# Nanobody substitutions at the interface with a COQ9 domain protein

The target is a COQ9 C-terminal domain-containing protein from Pseudomonadota.

Target sequence: MIDETKAALIDALAQNAGFDGWTVKSLRMAFSALGQDPSEAELEFPGGRAEMIAAYFTLGDERMIAARRGQMAESGLTARVRAAVAERLALMDGEKEAVRRAMAWLVLPGNAPRLAKIIARMADAVWFAAGDKSADMSWYSKRAILGAVLSATLFYWLSDSSMDSEKTLAFLDRRLAGVGRIGKLKARLPRLPFPQHA

Starting nanobody, numbered sequentially along the chain: QVQLQESGGGLVQPGGSLRLSCAASGFTVDKSIMYWVRQAPEKGLEWVSVISKYSSAAYYADSVKGRFTVSRDNAKNTLYLQMNSLKPEDAAQYYCAKGLRLSKKFEGGVRGQGTQVTVSS

Structure prediction before any mutation:
């Protein structure tokens, strides 16, 4: 979906956005950094800040999928999800301030649909990269469960200063253990006599 | 600790070639936008080239297009600049860099101590 030329531009933009925000100025500087004419900046992202931020997250999703393709060494779905999320976070290494500025803008009330779409698409990408073939959960439920995990993990990651995001990955492990227990419990109770949480 | 160390500079005649190396430690060169910049005596830093993250896509200043090639070897965590058809105006201290901001006169980021390229007969 995102070609190599646009990917290079998004990467340069994200580097600048950490310092100057997700602005046309940052985009023009990204054009200059690639030896391209900055006067073409608005043509590439006519939707402005919203489109720039969405493209950044889309590129990260695509790269995570590519990096995880053929890397199904982990023995279970939870472990493969964990590996995909770890890769997704690693792809933003060194870009935390850019992501912080994007999230600060996305949490404003007018941007709730944009943030929801970004998180839902990231959840879809993680499930796809993990090779999820489960038929026991609806597509809607899969997005909701992993979307909640990803939202919590991403905000935790923004404040994490540990080596290689070690604290964030431990946080992720705790969240995924909770999801796994719910799935295992539902699979063992086909006729639940006293439903909890229903 | 992030560190960059340039090497491969030296004296060469006009039309000659040099290959600069930039050994990196503390980070993975494939995961960073990497730059070559240069500084001639009594001049500011000049952008020379950039290579994208996760790919071989590279971009060059007009003054060096067709003569210089940037590349990296991810197994050695090393960035290269192949310089062919060198001209006297290419004489400068050459630096590799990561995280460089062009709009702030190359503020931020990390670069090495540089390697000197001298072009004279």
């Amino acid at each position: 979906m995102i070609d190599e030329t646009k990917a290079a531009l998004i990467d340069a933009l994200a580097q600048n956005a950490g310092f100057d925000g997700w602005t046309v100025k940052s985009l023009r500087m990204a054009f200059s950094a690639l030896g391209q004419d900055p006067s073409e900046a608005e043509l590439e992202f006519p939707g402005g800040r919203a489109e720039m931020i969405a493209a950044y997250f889309t590129l990260g999703d695509e790269r995570m999928i590519a990096a995880r393709r053929g890397q199904m060494a982990e023995s279970g779905l939870t472990a493969r999800v964990r590996a995909a999320v770890a890769e997704r976070l690693a792809l933003m290494d060194g870009e935390k301030e850019a992501v912080r500025r994007a999230m600060a803008w996305l949490v404003l009330p007018g941007n709730a649909p944009r943030l929801a779409k970004i998180i839902a698409r990231m959840a879809d990408a993680v499930w796809f990269a993990a090779g999820d073939k489960s038929a026991d959960m609806s597509w809607y439920s899969k997005r909701a469960i992993l979307g909640a995990v990803l939202s919590a993990t991403l905000f935790y990651w923004l404040s994490d200063s540990s080596m290689d995001s070690e604290k964030t990955l431990a946080f992720l492990d705790r969240r995924l253990a909770g999801v796994g227990r719910i799935g295992k419990l539902k699979a063992r109770l086909p006729r639940l006599p006293f439903p909890q949480h229903a | 600790q992030v560190q960059l160390q340039e090497s491969g500079g030296g004296l060469v005649q006009p039309g000659g070639s040099l290959r600069l190396s930039c050994a990196a430690s503390g980070f993975t060169v494939d995961k960073s936008i990497m730059y070559w910049v240069r500084q001639a005596p009594e001049k500011g830093l000049e952008w020379v080239s950039v290579i994208s993250k996760y790919s071989s896509a590279a971009y060059y200043a007009d003054s060096v297009k067709g003569r210089f090639t940037v590349s990296r070897d991810n197994a050695k965590n090393t960035l290269y600049l192949q310089m062919n058809s060198l001209k006297p105006e290419d004489a400068a201290q050459y630096y590799c860099a990561k995280g460089l901001r062009l709009s702030k006169k190359f503020e931020g980021g990390v670069r090495g101590q540089g390697t000197q390229v001298t072009v004279s007969s």

All structures and binding effects here are computed rather than measured.

## The CDR2 face and its neighbours

Step 1, p.Tyr35Thr + p.Tyr59Trp, is predicted to be deleterious relative to the starting nanobody, which remains the incumbent. Binder Tyr35 grazes target Gln15 and Ala33, while Tyr59 rests on target Ala8 and Leu34. Tryptophan may be too large for that nonpolar patch, but the variant has no reliable pose to confirm this.

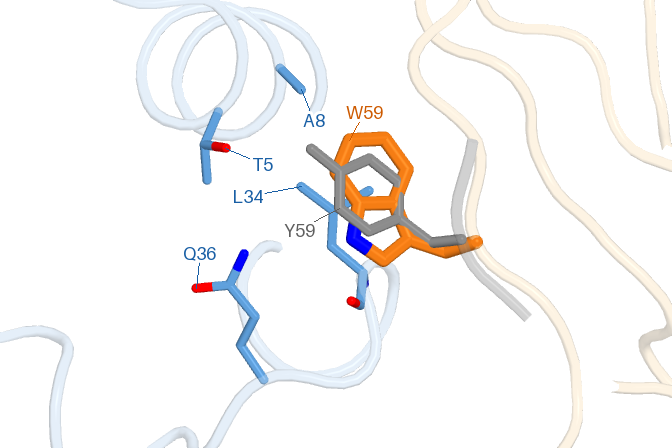
p.Tyr59Trp near target Ala8 and Leu34, with the old side chain gray, the new one orange and target residues blue. Each close-up shows one of several predicted models, with close polar atoms joined by dashes; only those that persist from model to model count as bonds in the text.

Step 2, p.Ile33Phe + p.Tyr59Leu + p.Arg101Phe, greatly reduces predicted binding. In the incumbent, binder Ile33 lies against target Asp11 and Ala12, and Arg101 forms a salt bridge with target Asp20. The variant cannot be placed confidently, and with several contacts altered together, the cause is unresolved.

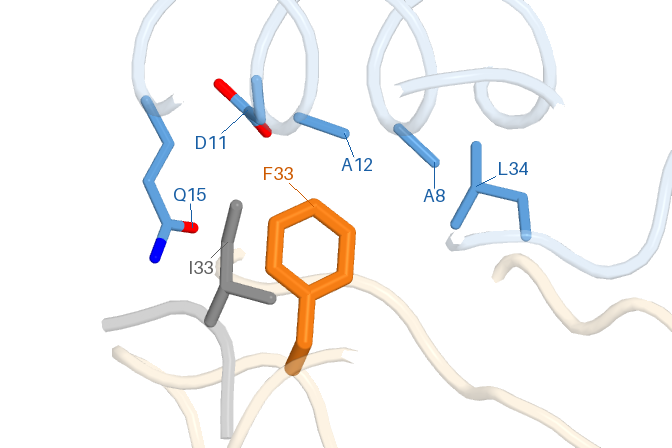
p.Ile33Phe beside target Asp11, Ala12 and Gln15.

In step 3, p.Ser56Trp + p.Ser103Tyr is predicted to bind far more weakly. Binder Ser56 skims target Glu4, and Ser103 sits against target Met29. Large rings may not fit where these serines do, though the new contacts are uncertain.

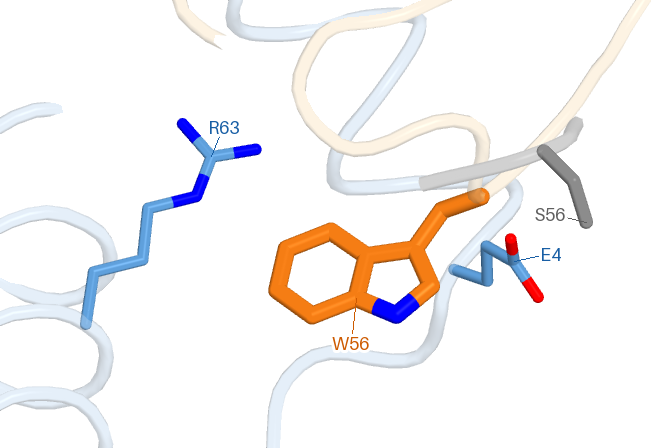
p.Ser56Trp overlaid on the incumbent's pose, near target Glu4 and Arg63.

Step 4, p.Tyr59Phe + p.Leu102Phe, is predicted to be strongly deleterious. It removes the hydroxyl from the binder ring beside target Ala8 and Leu34 and enlarges the side chain on target Ala33. Without a dependable pose, the contacts do not explain so large an effect.

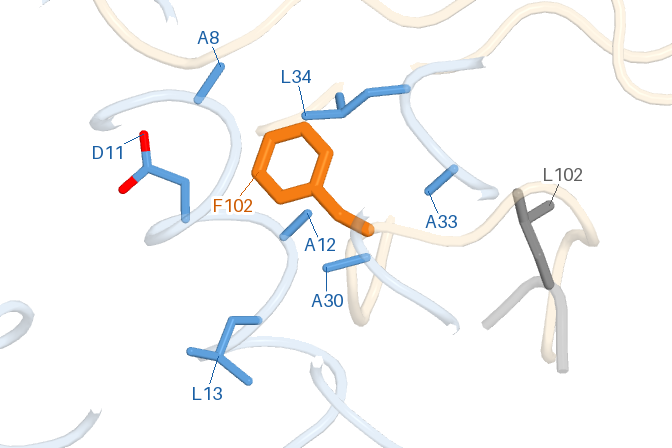
p.Leu102Phe overlaid on the incumbent's pose, near target Ala12, Ala33 and Leu34.

With p.Ser55Lys + p.Leu100Thr in step 5, predicted binding is sharply reduced. Binder Ser55 touches target Glu4, and the Leu100 backbone hydrogen-bonds to target Gln15. Lysine could in principle pair with the glutamate, but no reliable model supports such a pairing.

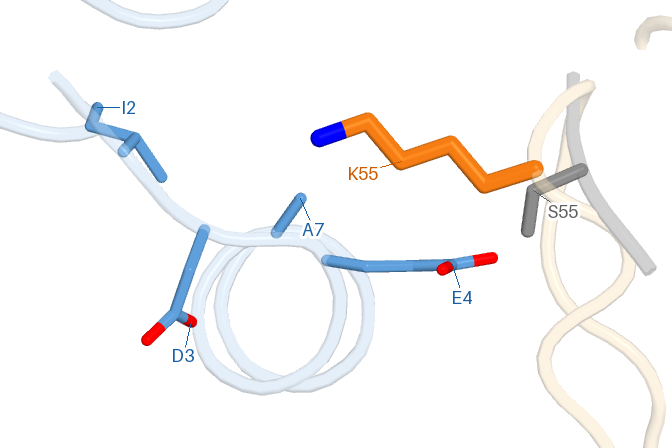
p.Ser55Lys overlaid on the incumbent's pose, near target Asp3 and Glu4.

## Leucine patches and salt bridges

Step 6, p.Val50Ile + p.Arg101Tyr + p.Leu102Lys, is predicted to bind much more weakly. Binder Val50 and Leu102 make nonpolar contacts with target Leu34 and Ala33, respectively. Placing a lysine charge against alanine could be costly, although the pose is uncertain and the other substitutions may contribute.

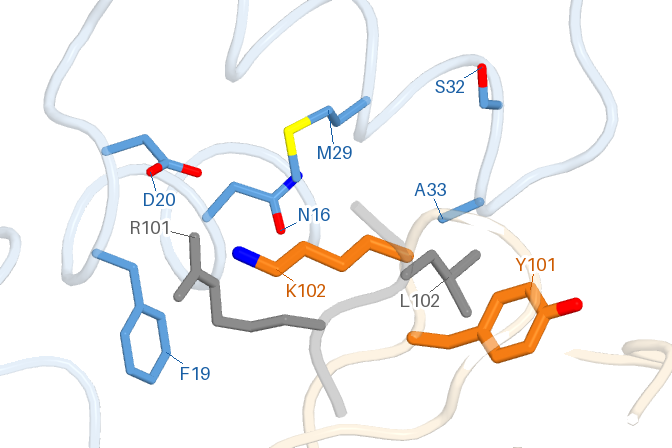
p.Arg101Tyr + p.Leu102Lys near target Phe19, Asp20 and Ala33.

For step 7, p.Tyr54Lys + p.Ser103Tyr, predicted binding is greatly reduced. Binder Tyr54 lies against target Arg63 and Leu91, so lysine would trade a ring for a positive charge near arginine. The variant has no trustworthy pose and shares Tyr103 with step 3, leaving both substitutions suspect.

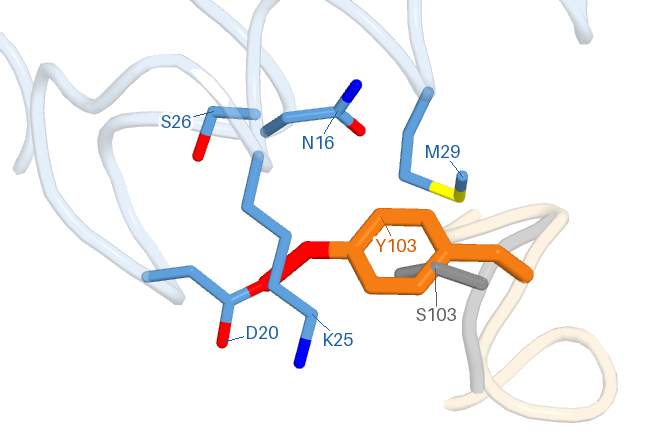
p.Ser103Tyr near target Lys25, Ser26 and Met29.

Step 8, p.Val50Asp + p.Arg101Tyr, is predicted to be highly deleterious. The binder gives up its salt bridge to target Asp20 and puts a carboxylate where valine meets target Leu34. Burying that charge is a plausible penalty, though the new geometry is unresolved.

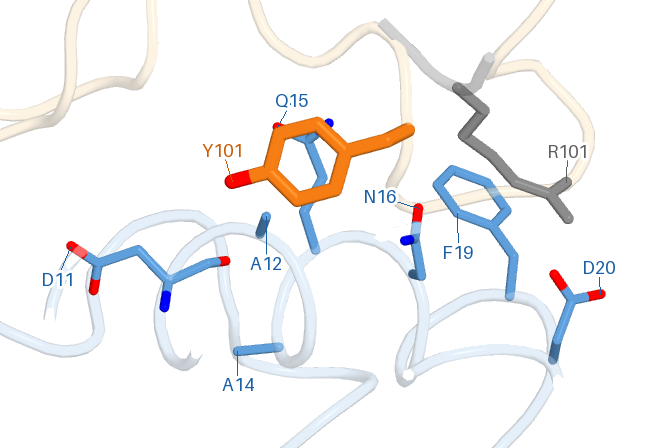
p.Arg101Tyr overlaid on the incumbent's pose, near target Gln15, Phe19 and Asp20.

In step 9, p.Tyr54Leu + p.Arg101Met is predicted to bind more weakly. Binder Leu54 retains the contacts with target Arg63 and Leu91. Met101 loses arginine's hold on target Phe19 and Asp20 and only brushes Gln15, Asn16, Met29 and Ala33. That loss may explain the result, but the smaller residue at position 54 could also matter.

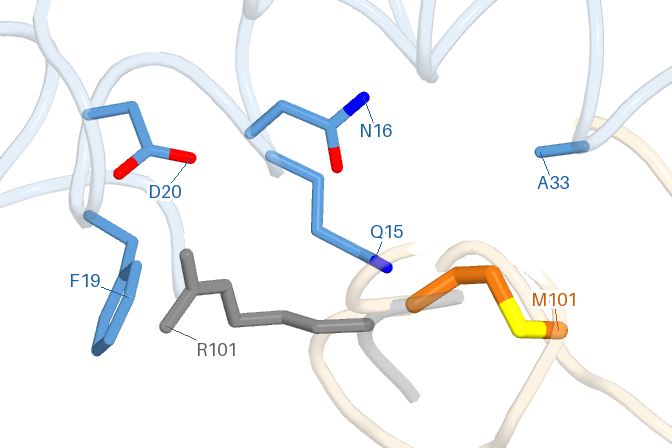
p.Arg101Met among target Gln15, Asn16, Phe19 and Asp20.

Step 10, p.Ile33Thr + p.Lys53Asn, reduces predicted binding severely. Both original binder residues touch target Asp11, and Lys53 forms a salt bridge with target Glu95 despite the nearby positive charge of Arg63. No reliable pose emerges, but losing both nonpolar surface and a charge pair could account for the drop.

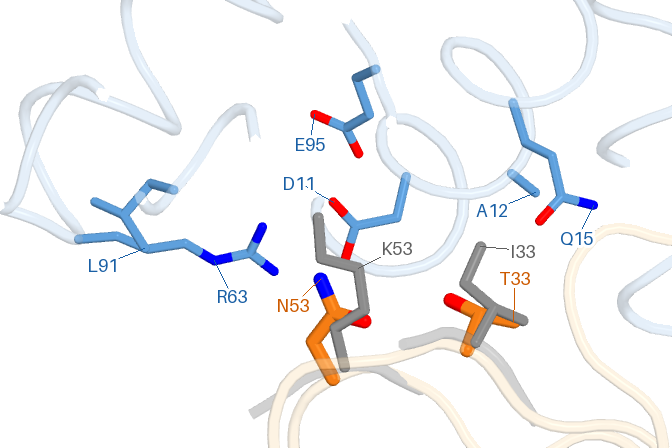
p.Ile33Thr + p.Lys53Asn overlaid on the incumbent's pose, near target Asp11, Ala12 and Glu95.

## CDR3 and the helix bearing target Gln15

Step 11, p.Leu100Ile + p.Leu102Phe, is predicted to be beneficial and becomes the incumbent. Binder Ile100 keeps the backbone hydrogen bond to target Gln15, while Phe102 covers target Ser32 as well as Ala33. The broader ring may supply the gain, though neither substitution is tested alone. Its acceptance here casts suspicion on p.Tyr59Phe in step 4.

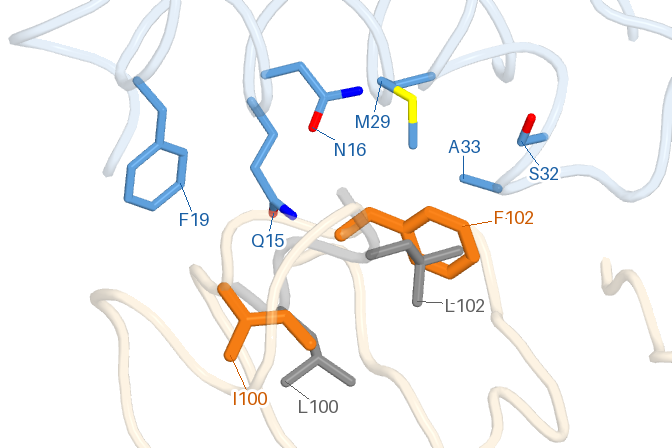
p.Leu100Ile + p.Leu102Phe near target Gln15, Ser32 and Ala33.

Step 12, p.Ile33Arg + p.Tyr59Ile, is predicted to bind far more weakly than the new incumbent. Binder Ile33 touches target Asp11, but arginine may be too long to exploit that charge. Isoleucine also removes the ring from target Ala8 and Leu34. The variant's placement is too uncertain to separate these effects.

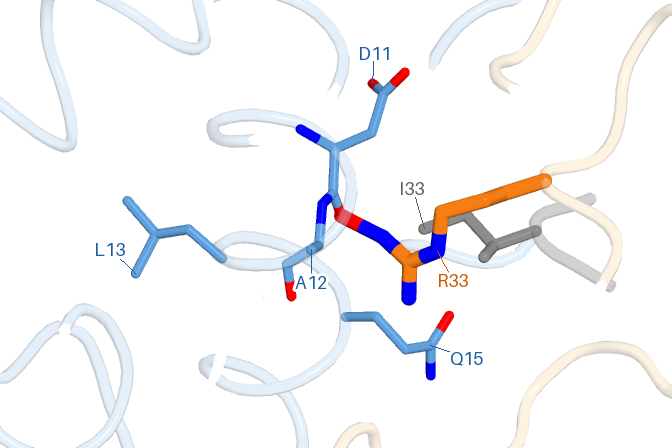
p.Ile33Arg beside target Asp11, Ala12 and Gln15.

With p.Ile100Ser + p.Arg101Tyr in step 13, predicted binding is essentially unchanged, and the incumbent stays. Binder Ser100 rests against target Gln15 without the backbone hydrogen bond. Tyr101 finds no stable partner, giving up target Phe19 and Asp20 but also ending arginine's proximity to the like-charged target Lys25. Elsewhere, binder Trp47 gains contact with target Leu34, while Phe102 leaves target Ser32 and Ala33. The Asp20 salt bridge thus appears dispensable, perhaps because repulsion offsets it.

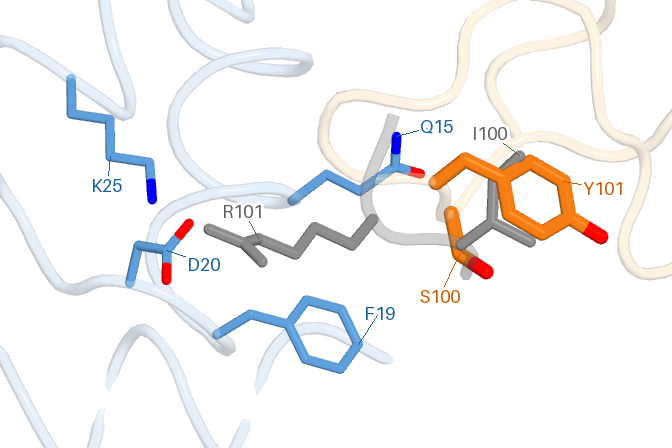
p.Ile100Ser + p.Arg101Tyr near target Gln15, Phe19, Asp20 and Lys25.

Step 14, p.Ala57Lys + p.Ile100Lys + p.Arg101Tyr, is predicted to be strongly deleterious. Binder Ala57 adjoins target Glu4, and Ile100 adjoins target Gln15. The new contacts are unknown, but since Tyr101 is tolerated in step 13, one or both lysines are the likelier cause.

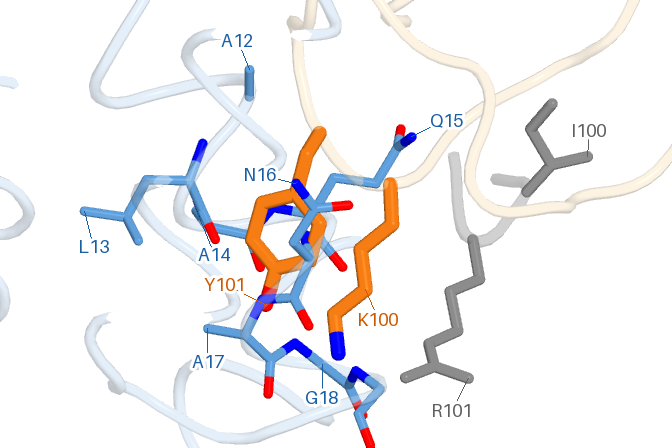
p.Ile100Lys + p.Arg101Tyr overlaid on the incumbent's pose, near target Gln15, Asn16 and Phe19.

In step 15, p.Lys53His + p.Gly99Leu greatly reduces predicted binding. A mostly uncharged histidine would weaken the pairing with target Glu95, while leucine adds a branched side chain where glycine skirts target Gln15 and Phe19. No dependable pose results, but the loss of binder Lys53 echoes step 10.

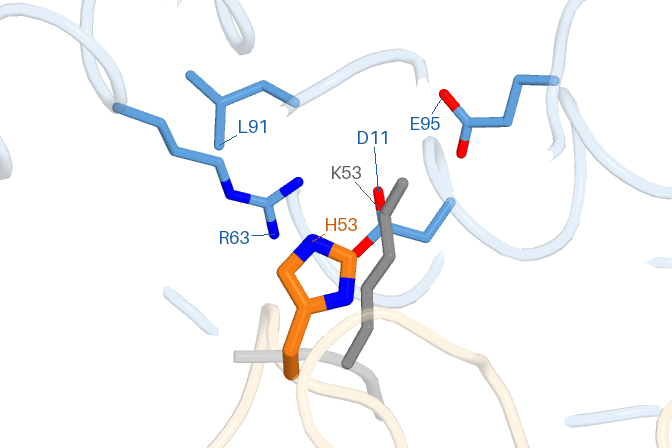
p.Lys53His overlaid on the incumbent's pose, near target Asp11, Arg63 and Glu95.

## Contacts across the three CDRs

Step 16, p.Ser52Ala + p.Arg101Tyr, is predicted to bind more tightly, and both substitutions are carried forward. Binder Ala52 settles against target Ala8, which serine only grazes, while Tyr101 again lacks a stable partner. Binder Trp47 exchanges packing against target Ala33 for a hydrogen bond to its backbone and gains target Leu34, while Phe102 loses target Ser32. Given the neutral step 13, the nonpolar match between the alanines is the likelier benefit, although it is not isolated.

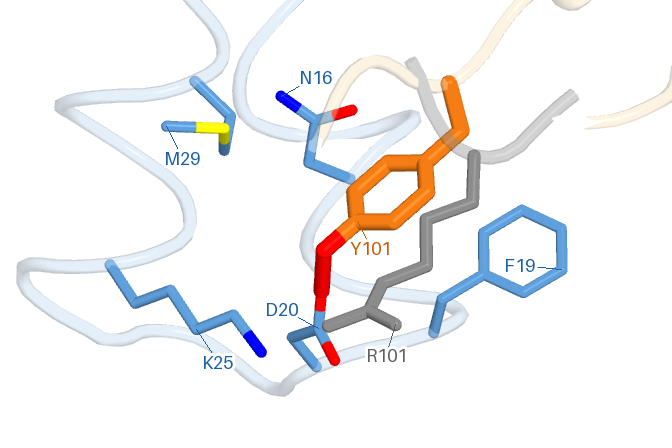
p.Arg101Tyr near target Asn16, Phe19, Asp20 and Lys25.

With p.Lys31Arg + p.Gly99Met + p.Ile100Ser in step 17, predicted binding is improved, giving a new incumbent. Binder Arg31 hydrogen-bonds to the backbone of target Ala90, whereas lysine has no lasting contact. Met99 and Ser100 touch target Gln15 only lightly, as their predecessors do, and Ser100 also brushes target Phe19. Elsewhere, binder Tyr35 gains a hydrogen bond to target Gln15, Tyr101 meets target Phe19, and the Phe102 backbone bonds to target Asn16. Arginine's reach and a reseated CDR3 may both contribute.

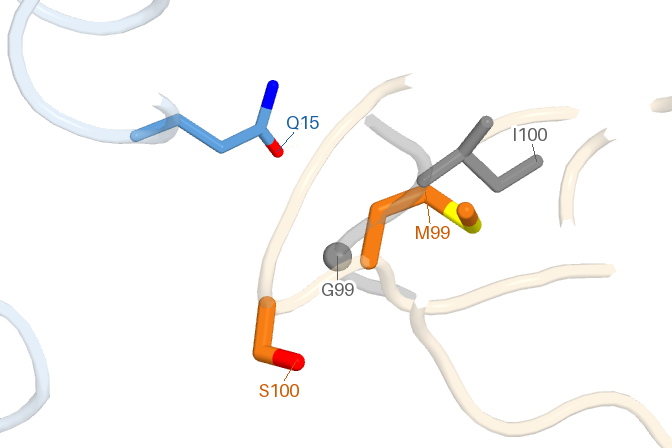
p.Gly99Met + p.Ile100Ser beside target Gln15, with the old binder overlaid on the new pose.

## The whole interface

The step 17 variant ranks highest and is predicted to bind far more tightly than the start. It carries p.Lys31Arg + p.Ser52Ala + p.Gly99Met + p.Leu100Ser + p.Arg101Tyr + p.Leu102Phe.

Final sequence: QVQLQESGGGLVQPGGSLRLSCAASGFTVDRSIMYWVRQAPEKGLEWVSVIAKYSSAAYYADSVKGRFTVSRDNAKNTLYLQMNSLKPEDAAQYYCAKMSYFSKKFEGGVRGQGTQVTVSS

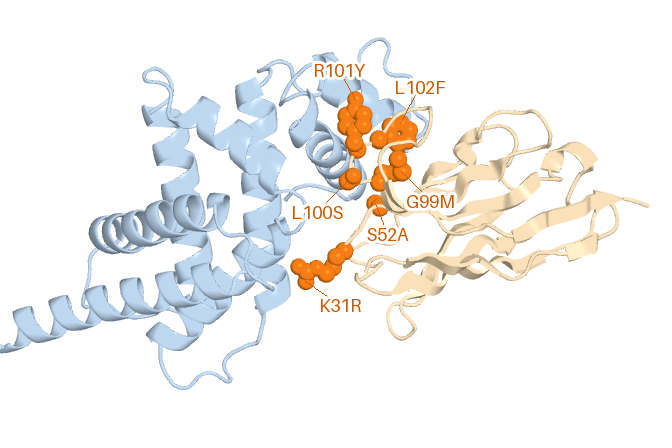
The final complex, with the target pale blue, the binder pale orange and side chains that differ from the start as orange spheres.

On this mostly helical site, the predictions favor close nonpolar packing over target Ala8, Ala12 and Leu34, supplied by binder Ile33, Val50, a small Ala52 and the rings of Trp47 and Tyr59. Beside that patch, they favor a positive Lys53 for target Glu95, Tyr54 against target Arg63 and Leu91, and a long hydrogen-bond donor, Arg31, for the backbone of target Ala90. Binder Tyr35 provides a polar partner for target Gln15.

In CDR3, the favored design is aromatic. Binder Tyr101 lies on target Asn16, Phe19 and Asp20 and hydrogen-bonds to the aspartate, while Phe102 covers target Met29, Ser32 and Ala33.

The predictions disfavor variants that replace binder Ile33, Lys53, Tyr54 or Tyr59, put large rings at positions 56 or 103, or add charge at 50, 55, 57, 100 or 102. Every step combines substitutions, so each single-position preference remains an inference.